Substitutions in a minibinder against a Methanobrevibacter DUF4143 protein

The target is a DUF4143 domain-containing protein from Methanobrevibacter, possibly represented here by a single domain. Its site is a largely hydrophobic surface built from strands, helices and loops, with several charged side chains. The binder is an 83-residue helical miniprotein.

Target sequence: MGLLEKTHLIFHCEPYGGSAKRVKKSWKYYFATPGIRHALSRKVGNPLIGSDDYEGLLLENLIASNLFNLSNRQFSNFTIYYDANKKTNVDFLIQEESENIIPIEVGRGKKKKYQIEDAINRYDCDYGIVVANNTKTIERKENVIYMPPKTFSFL

Starting binder: GLMSITIDLIVAYADKRQMLEKGKAKKAKRFWKKAYKRLKKRFKAAGKANKDPDYQRKVKRNKKILDEMDKEAQEKFKKAEAQ

Co-folded model of the target and the binder:
Amino acid sequence: MGLLEKTHLIFHCEPYGGSAKRVKKSWKYYFATPGIRHALSRKVGNPLIGSDDYEGLLLENLIASNLFNLSNRQFSNFTIYYDANKKTNVDFLIQEESENIIPIEVGRGKKKKYQIEDAINRYDCDYGIVVANNTKTIERKENVIYMPPKTFSFL
Amino acid sequence: GLMSITIDLIVAYADKRQMLEKGKAKKAKRFWKKAYKRLKKRFKAAGKANKDPDYQRKVKRNKKILDEMDKEAQEKFKKAEAQ
Repeated sequence: MGLLEKTHLIFHCEPYGGSAKRVKKSWKYYFATPGIRHALSRKVGNPLIGSDDYEGLLLENLIASNLFNLSNRQFSNFTIYYDANKKTNVDFLIQEESENIIPIEVGRGKKKKYQIEDAINRYDCDYGIVVANNTKTIERKENVIYMPPKTFSFL
Repeated sequence: GLMSITIDLIVAYADKRQMLEKGKAKKAKRFWKKAYKRLKKRFKAAGKANKDPDYQRKVKRNKKILDEMDKEAQEKFKKAEAQ
């Protein structure tokens, strides 16, 4: 992992609220683009290619890459974490300066209907975002905003 | 910052659509009028706060999208009033 980061082919996301400084085992890694992830997965013969789980990983990597690019381009604006809390476990938590945290879930959770809602409550958020391929138009249900990946990439 | 303003735009648009889908066109119109004025002021302030060229392009793009959403909203309000 260290060599791949030095080549800028991957980047990492740290856990929110984690006190373990420089503990690389707690980091989540993403490829610079989902295209790179797919190309490398094909080259090594990843048996999960074509599965729903693999498509979910590609979408998660797309969102991670968009957020990372946004954080690098916006001056002192926001920080990106993953949610390490087992009860909420949403894909990303972002915080712009000292504003409220925005939880982001990638894919509509089939087994955990309340995952994004639990994160909204735990982190005292104004709202949360769910990004999913099967969402055709922007939609709000209570405190949850559902959006297609293309709309999210607009941010 | 600009990201939070852009999310405010998306949320306001979704709320307006939901009110229209529930048949609350007058409420949606009043809500959107206030949201549109607020968002214009926020994007204008954002454009003054940061002079980075890439930031300025995003502000201009998002202001254009806000105006396009307003045009769409006005058309939908007219159709709902004709009923």

At the outset, binder helix 1 runs from target F78, I94 and E96 past L155 and Y127 to I138, I145 and R140. A binder loop meets target F75, and helix 3 lies against the target's terminal F154 and L155. All structures and effects on binding are computed, with none measured experimentally. Substitutions are always in the binder, and each mutant is made from and compared with the reference, the best design so far.

Mutant 1. D52Q changes a loop aspartate resting on target F75, and K58R a helix 3 lysine hydrogen-bonded to the backbone of target L155. The calculation favors the pair, which becomes the reference. Both contacts persist, and binder G1 gains a backbone hydrogen bond to target E99. Since R58 also comes close to the like-charged target R73, the contacts offer no clear explanation for the gain.

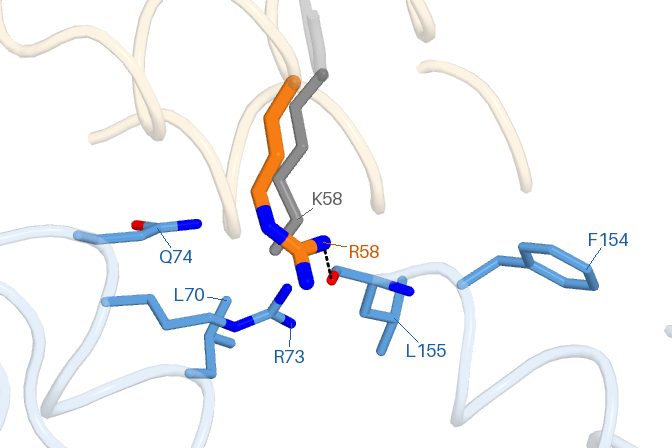
K58R, with the old side chain in gray, the new one in orange, and target L70, R73, Q74, F154 and L155 in blue. Dashes in these pictures mark polar contacts in a single prediction; the description keeps to bonds found in a majority of the models.

Mutant 2. D15Q replaces the helix 1 aspartate that forms a salt bridge with target R140. R61F replaces a helix 3 arginine that lies against target F154 and hydrogen-bonds to its backbone. The modelled interface deteriorates sharply, and the binder cannot be placed reliably. Glutamine lacks the charge and phenylalanine the side-chain donor, so either loss could be responsible.

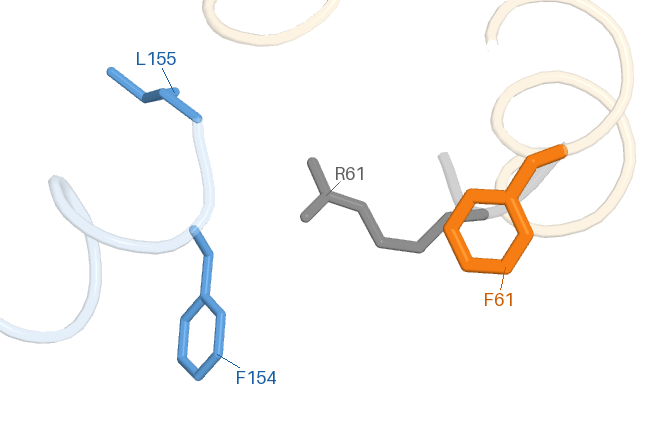
R61F beside target F154 and L155.

Mutant 3. G1Y puts a ring on the N-terminal residue, whose backbone bonds to target E99, while Y55M replaces a helix 3 tyrosine that only grazes target Q74. This mutant is strongly disfavored by the calculation. No dependable arrangement emerges, and the modest original contacts do not explain so large an effect.

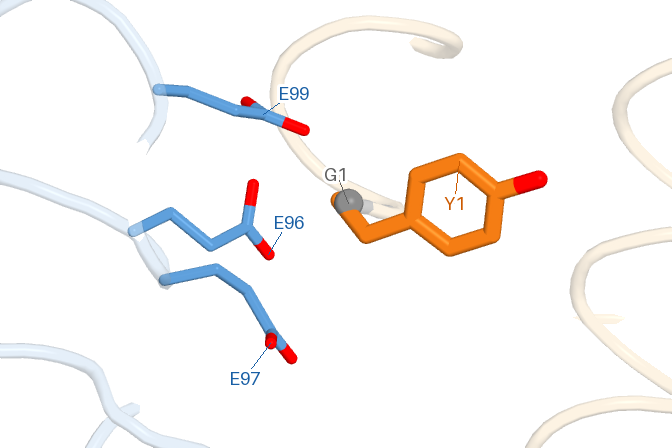
G1Y, overlaid on the earlier design's pose, near target E96, E97 and E99.

Mutant 4. L2A, M3V, T6I and R17P all fall in helix 1. The backbones of L2 and M3 bond to target E96, and M3 nestles among target F78, I94 and L155. T6 touches target L155, and R17 bonds to the backbone of target I138. The calculation heavily disfavors the set and yields no trustworthy complex. Proline may disrupt the helix, and the β-branched valine and isoleucine may fit it poorly.

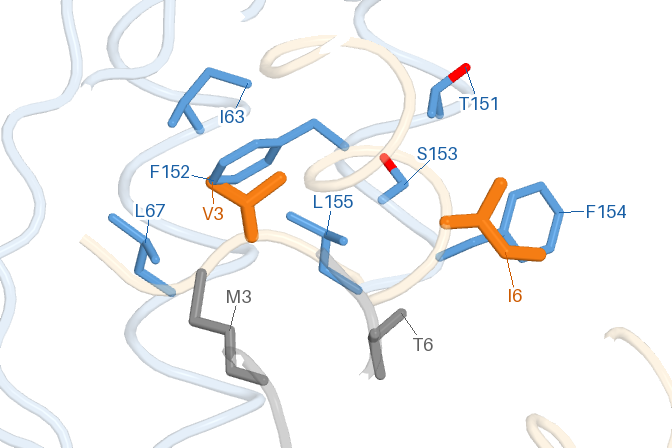
M3V and T6I, overlaid on the earlier design's pose, with target I63, L67 and T151 through L155.

Mutant 5. S4A changes a helix 1 serine that hydrogen-bonds to target E99 and, through its backbone, to E96. R61L changes the arginine on target F154. The result is a large deterioration, with the binder's position left uncertain. Both substitutions remove side-chain hydrogen bonding. The loss of R61 is shared with mutant 2, which makes it a suspect, though neither mutant isolates it.

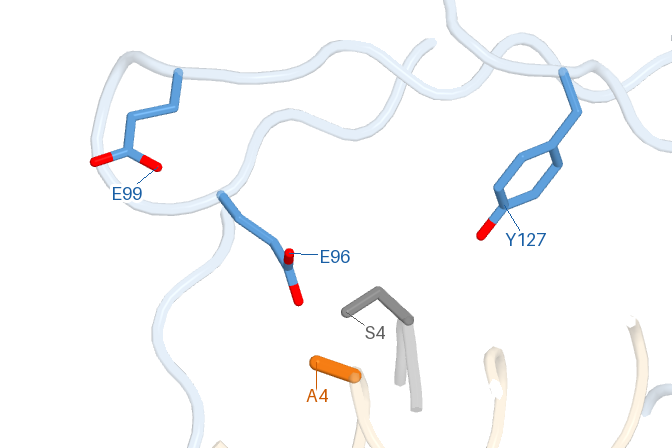
S4A near target E96, E99 and Y127.

Mutant 6. S4M replaces the same serine beside target E96 and E99, and Q52L replaces the loop glutamine on target F75. The modelled interface improves greatly, and both substitutions enter the reference. M4 lies against target E96 and I102, whereas L52 has no stable partner. Binder V11, A14 and R17 gain contacts with target Y127, I145 and T137, respectively, while G1 and M3 lose their backbone bonds to target E99 and E96. Methionine's reach toward a hydrophobic surface probably seats helix 1 better, although L52 may contribute.

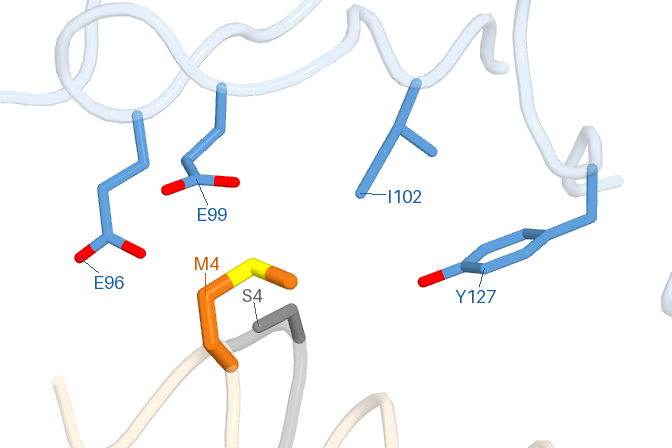
S4M among target E96, E99, I102 and Y127.

Mutant 7. M3I alters the methionine now lodged against target L70, F78 and I94. D15Q and Q18E alter the residues holding target R140 by its charge and its backbone, and R61F alters the arginine on target F154. The combination is strongly disfavored, with no reliable model of the complex. It contains both substitutions of mutant 2, so it says little about M3I or Q18E individually.

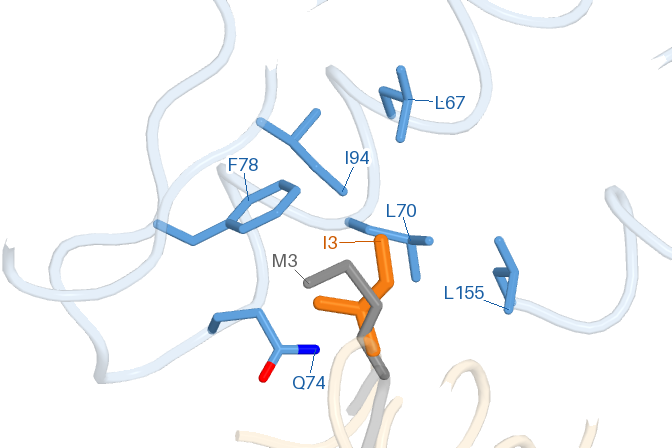
M3I with target L67, L70, F78, I94 and L155.

Mutant 8. G1R, M3V, D15Y and R57Y are combined. In the reference, the G1 backbone bonds to target E96, M3 contacts target L70, F78 and I94, D15 pairs with target R140, and R57 in helix 3 has no consistent partner. The modelled interface deteriorates severely, and the new contacts cannot be assigned. Shortening M3 and removing the salt bridge plausibly undermine both ends of the helix 1 contact surface.

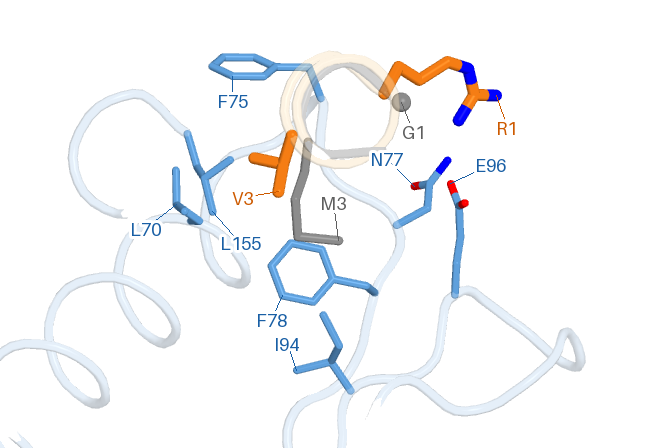
M3V and G1R with target L70, F75, F78, I94 and E96.

Mutant 9. R17M replaces an arginine that touches and hydrogen-bonds to target T137. R58Y replaces one that lies against target R73 and bonds to the backbone of target L155. The calculation is essentially indifferent, so the reference stays. M17 just brushes target I138, and Y58 rests on target F75 and L155. Binder L2 and Y55 also reach target F75, but R61 loses its packing against target F154. The gains may simply offset the losses.

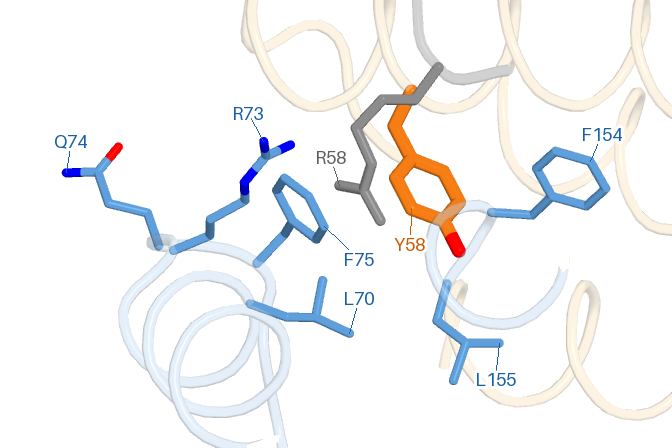
R58Y near target R73, F75, F154 and L155.

Mutant 10. M3S, Y13V, R17Q and Q18A run along helix 1. M3 sits against target L70, F78 and I94, Y13 against target I138, and R17 against target T137, while Q18 bonds to the backbone of target R140. The calculation disfavors this mutant by a wide margin. S3 touches only target L155, V13 retains target I138, and Q17 and A18 make no lasting contact. Withdrawing methionine from the hydrophobic cluster is a likely cost, perhaps compounded by the lost hydrogen bonds.

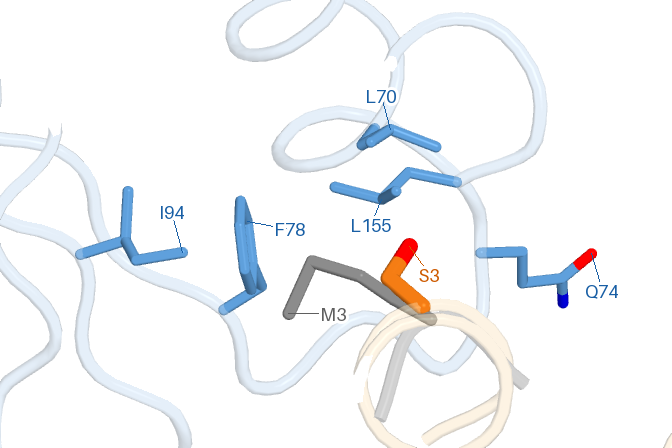
M3S with target L70, Q74, F78, I94 and L155.

Mutant 11. L2T changes a leucine with no persistent target contact, and M4V changes the methionine lying on target E96 and I102. A steep deterioration follows, leaving no credible docking geometry. Valine may be too short to replace methionine, and adding two β-branched residues could also destabilize the first turn of helix 1.

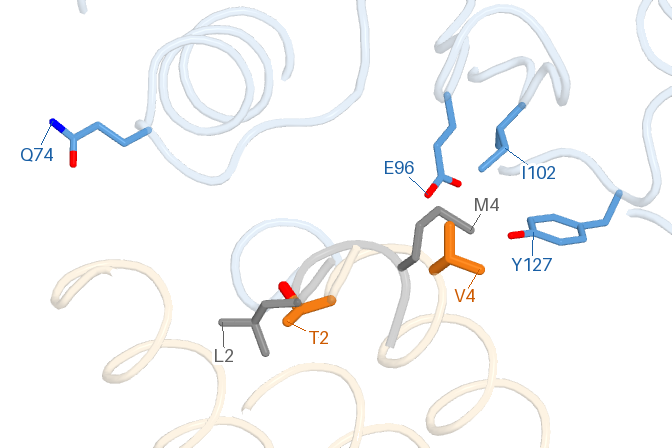
M4V and L2T with target Q74, E96, I102 and Y127.

Mutant 12. K16M in helix 1 and K63M in helix 3 replace lysines that do not steadily engage the target. The modelled interface is about as good as before, and neither is kept. The methionines find no partner either, although binder R17 loses its packing on target T137. Extra hydrophobicity seems to offer little where it does not meet the target.

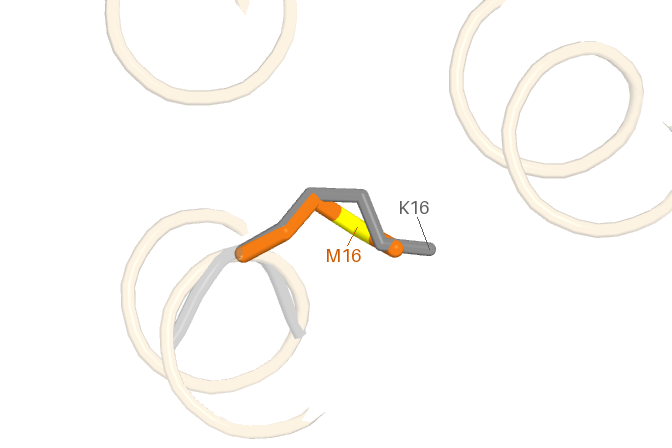
K16M, with no target residue close enough to be drawn.

Mutant 13. I7L changes a helix 1 residue touching target Y127 and L155, and R17N changes the partner of target T137. N50I and L52D change loop residues that currently lack stable contacts. This mutant is favored by the calculation and becomes the reference. L7 keeps only target L155, N17 hydrogen-bonds to the backbone of target I138, and both I50 and the restored D52 lie against target F75. Binder A14 gains contact with target I138 as I10 loses it. Covering the exposed phenylalanine is an attractive explanation, but no single substitution can take the credit.

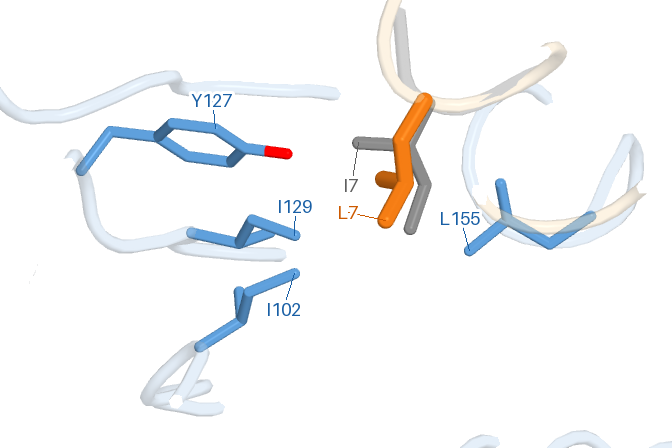
I7L among target I102, Y127, I129 and L155.

Mutant 14. G1K adds a lysine side chain where the backbone bonds to target E96, and L7W enlarges the leucine on target L155. The modelled interface deteriorates greatly, with no well-defined placement of the binder. Tryptophan may be too bulky for a space that accepts leucine or isoleucine, though an effect of the lysine cannot be excluded.

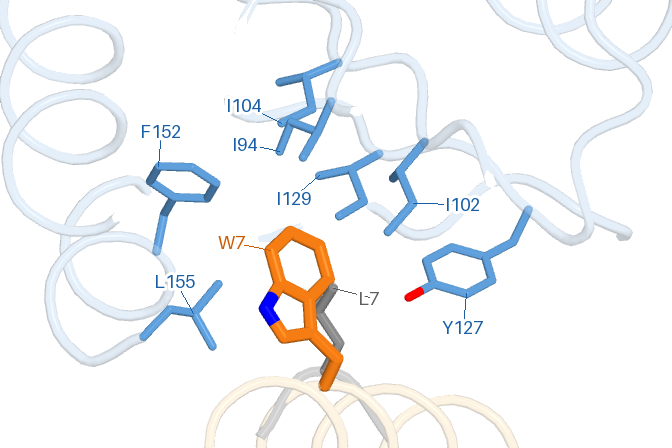
L7W with target I94, I102, Y127, I129, F152 and L155.

Mutant 15. In helix 3, D54Q replaces an aspartate salt-bridged to target R73, and I65F an isoleucine against target F154. The calculation registers no real change, and the reference stands. Q54 lets go of the target, while F65 maintains the contact with target F154. Either this salt bridge matters little or the aromatic pairing compensates for it.

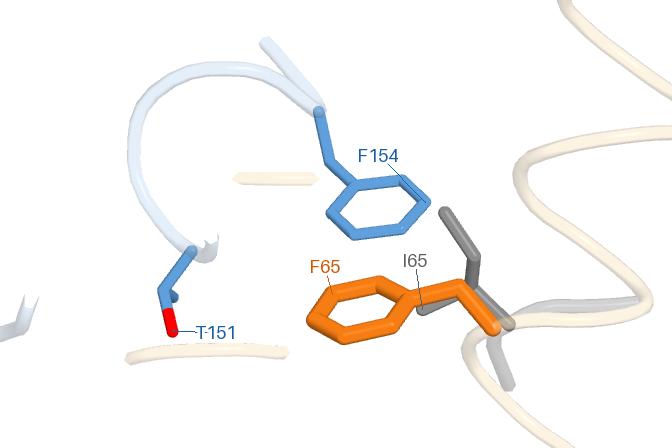
I65F beside target T151 and F154.

Mutant 16. A14D changes an alanine tucked against target I138, E139, R140 and I145, and D15E lengthens the acid paired with target R140. The pair is strongly disfavored, and the predicted complex is too uncertain to interpret. A carboxylate at position 14 would probably be crowded and poorly solvated near target E139. Glutamate at 15 preserves the charge but may change the salt bridge's geometry.

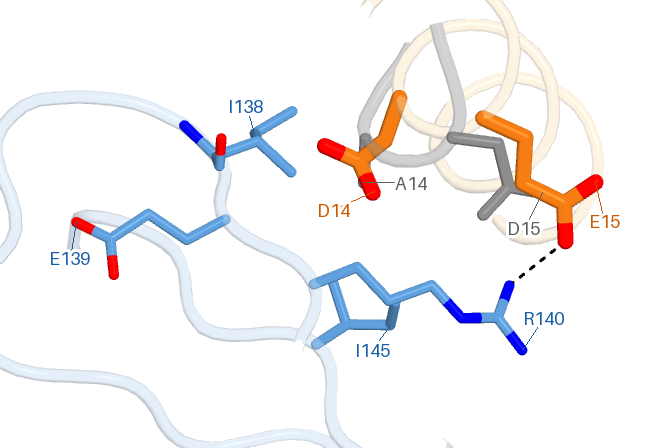
A14D and D15E with target I138, E139, R140 and I145.

Mutant 17. G1S, M4L, L7I and I50K come together. G1 bonds to target E96, M4 lies on target E96 and I102, L7 on target L155, and I50 on target F75. The modelled interface becomes much poorer. S1 hydrogen-bonds to target E96 and I7 touches target Y127 and L155, but L4 only skims target E96, I102 and Y127. Binder K50, Y55 and R58 contact target F75 as D52 leaves it. Binder V11 and A14 lose the contacts with target Y127 and I145 that appeared in mutant 6, suggesting that methionine at 4 helps position the whole helix.

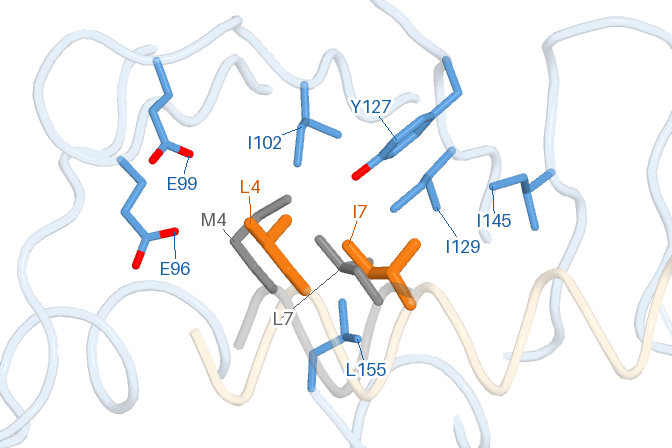
L7I and M4L with target E96, I102, Y127, I129 and L155.

Mutant 18. I50L changes the loop isoleucine on target F75, and I65Q changes the helix 3 isoleucine on target F154. The calculation disfavors the pair, and the reference is retained. Both new residues keep those partners, so the contacts alone do not explain the decline. Polar glutamine may suit the aromatic surface less well than isoleucine or phenylalanine does.

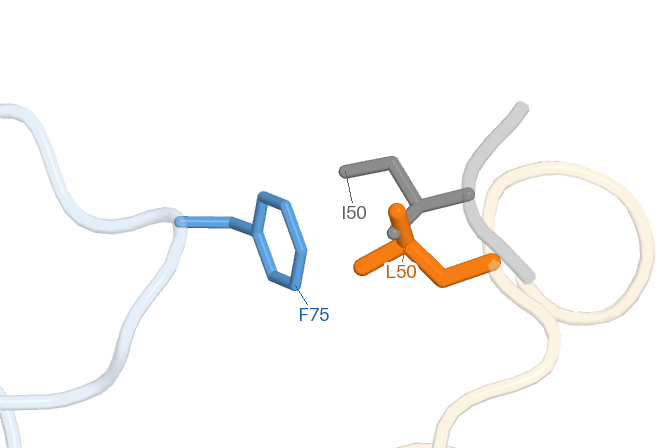
I50L beside target F75.

The best design overall is mutant 13, which the calculation favors greatly over the start and models with confidence. It carries S4M, I7L, R17N, N50I and K58R, with position 52 back at its original aspartate.

Final binder: GLMMITLDLIVAYADKNQMLEKGKAKKAKRFWKKAYKRLKKRFKAAGKAIKDPDYQRRVKRNKKILDEMDKEAQEKFKKAEAQ

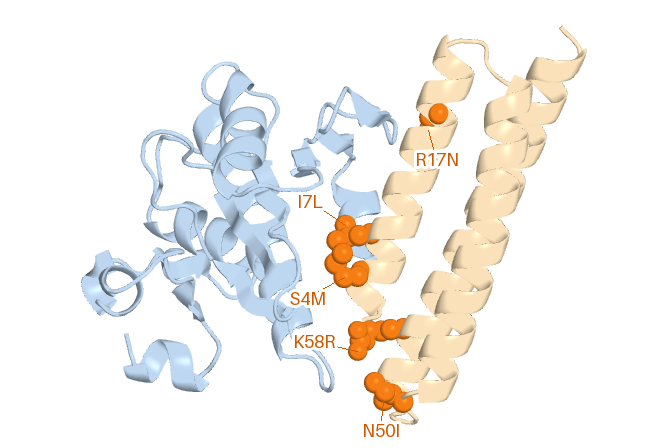
The final complex, with the target in pale blue, the binder in pale orange, and side chains that differ from the start as orange spheres.

The predictions favor an interface carried mainly by binder helix 1, although preferences at single positions are inferred from grouped substitutions. Long, unbranched methionines suit position 3, against target L70, F78 and I94, and position 4, against target E96 and I102. The helix continues with a medium aliphatic residue at 7, hydrophobic I10 and V11, and a small alanine at 14. Binder D15 and Q18 then hold target R140 through a salt bridge and a hydrogen bond to its backbone.

Beyond that helix, the models favor binder I50 and D52 against target F75, with arginine at 61 and a hydrophobic residue at 65 against target F154. Binder positions 16, 17, 54, 58 and 63 appear more permissive. The changes to avoid, on these predictions, are shorter or branched residues at 3 and 4, a bulky ring at 7, charge at 14, proline within helix 1, and replacement of D15 or R61. Glycine is also the safer choice at position 1, since every mutant that alters it is disfavored.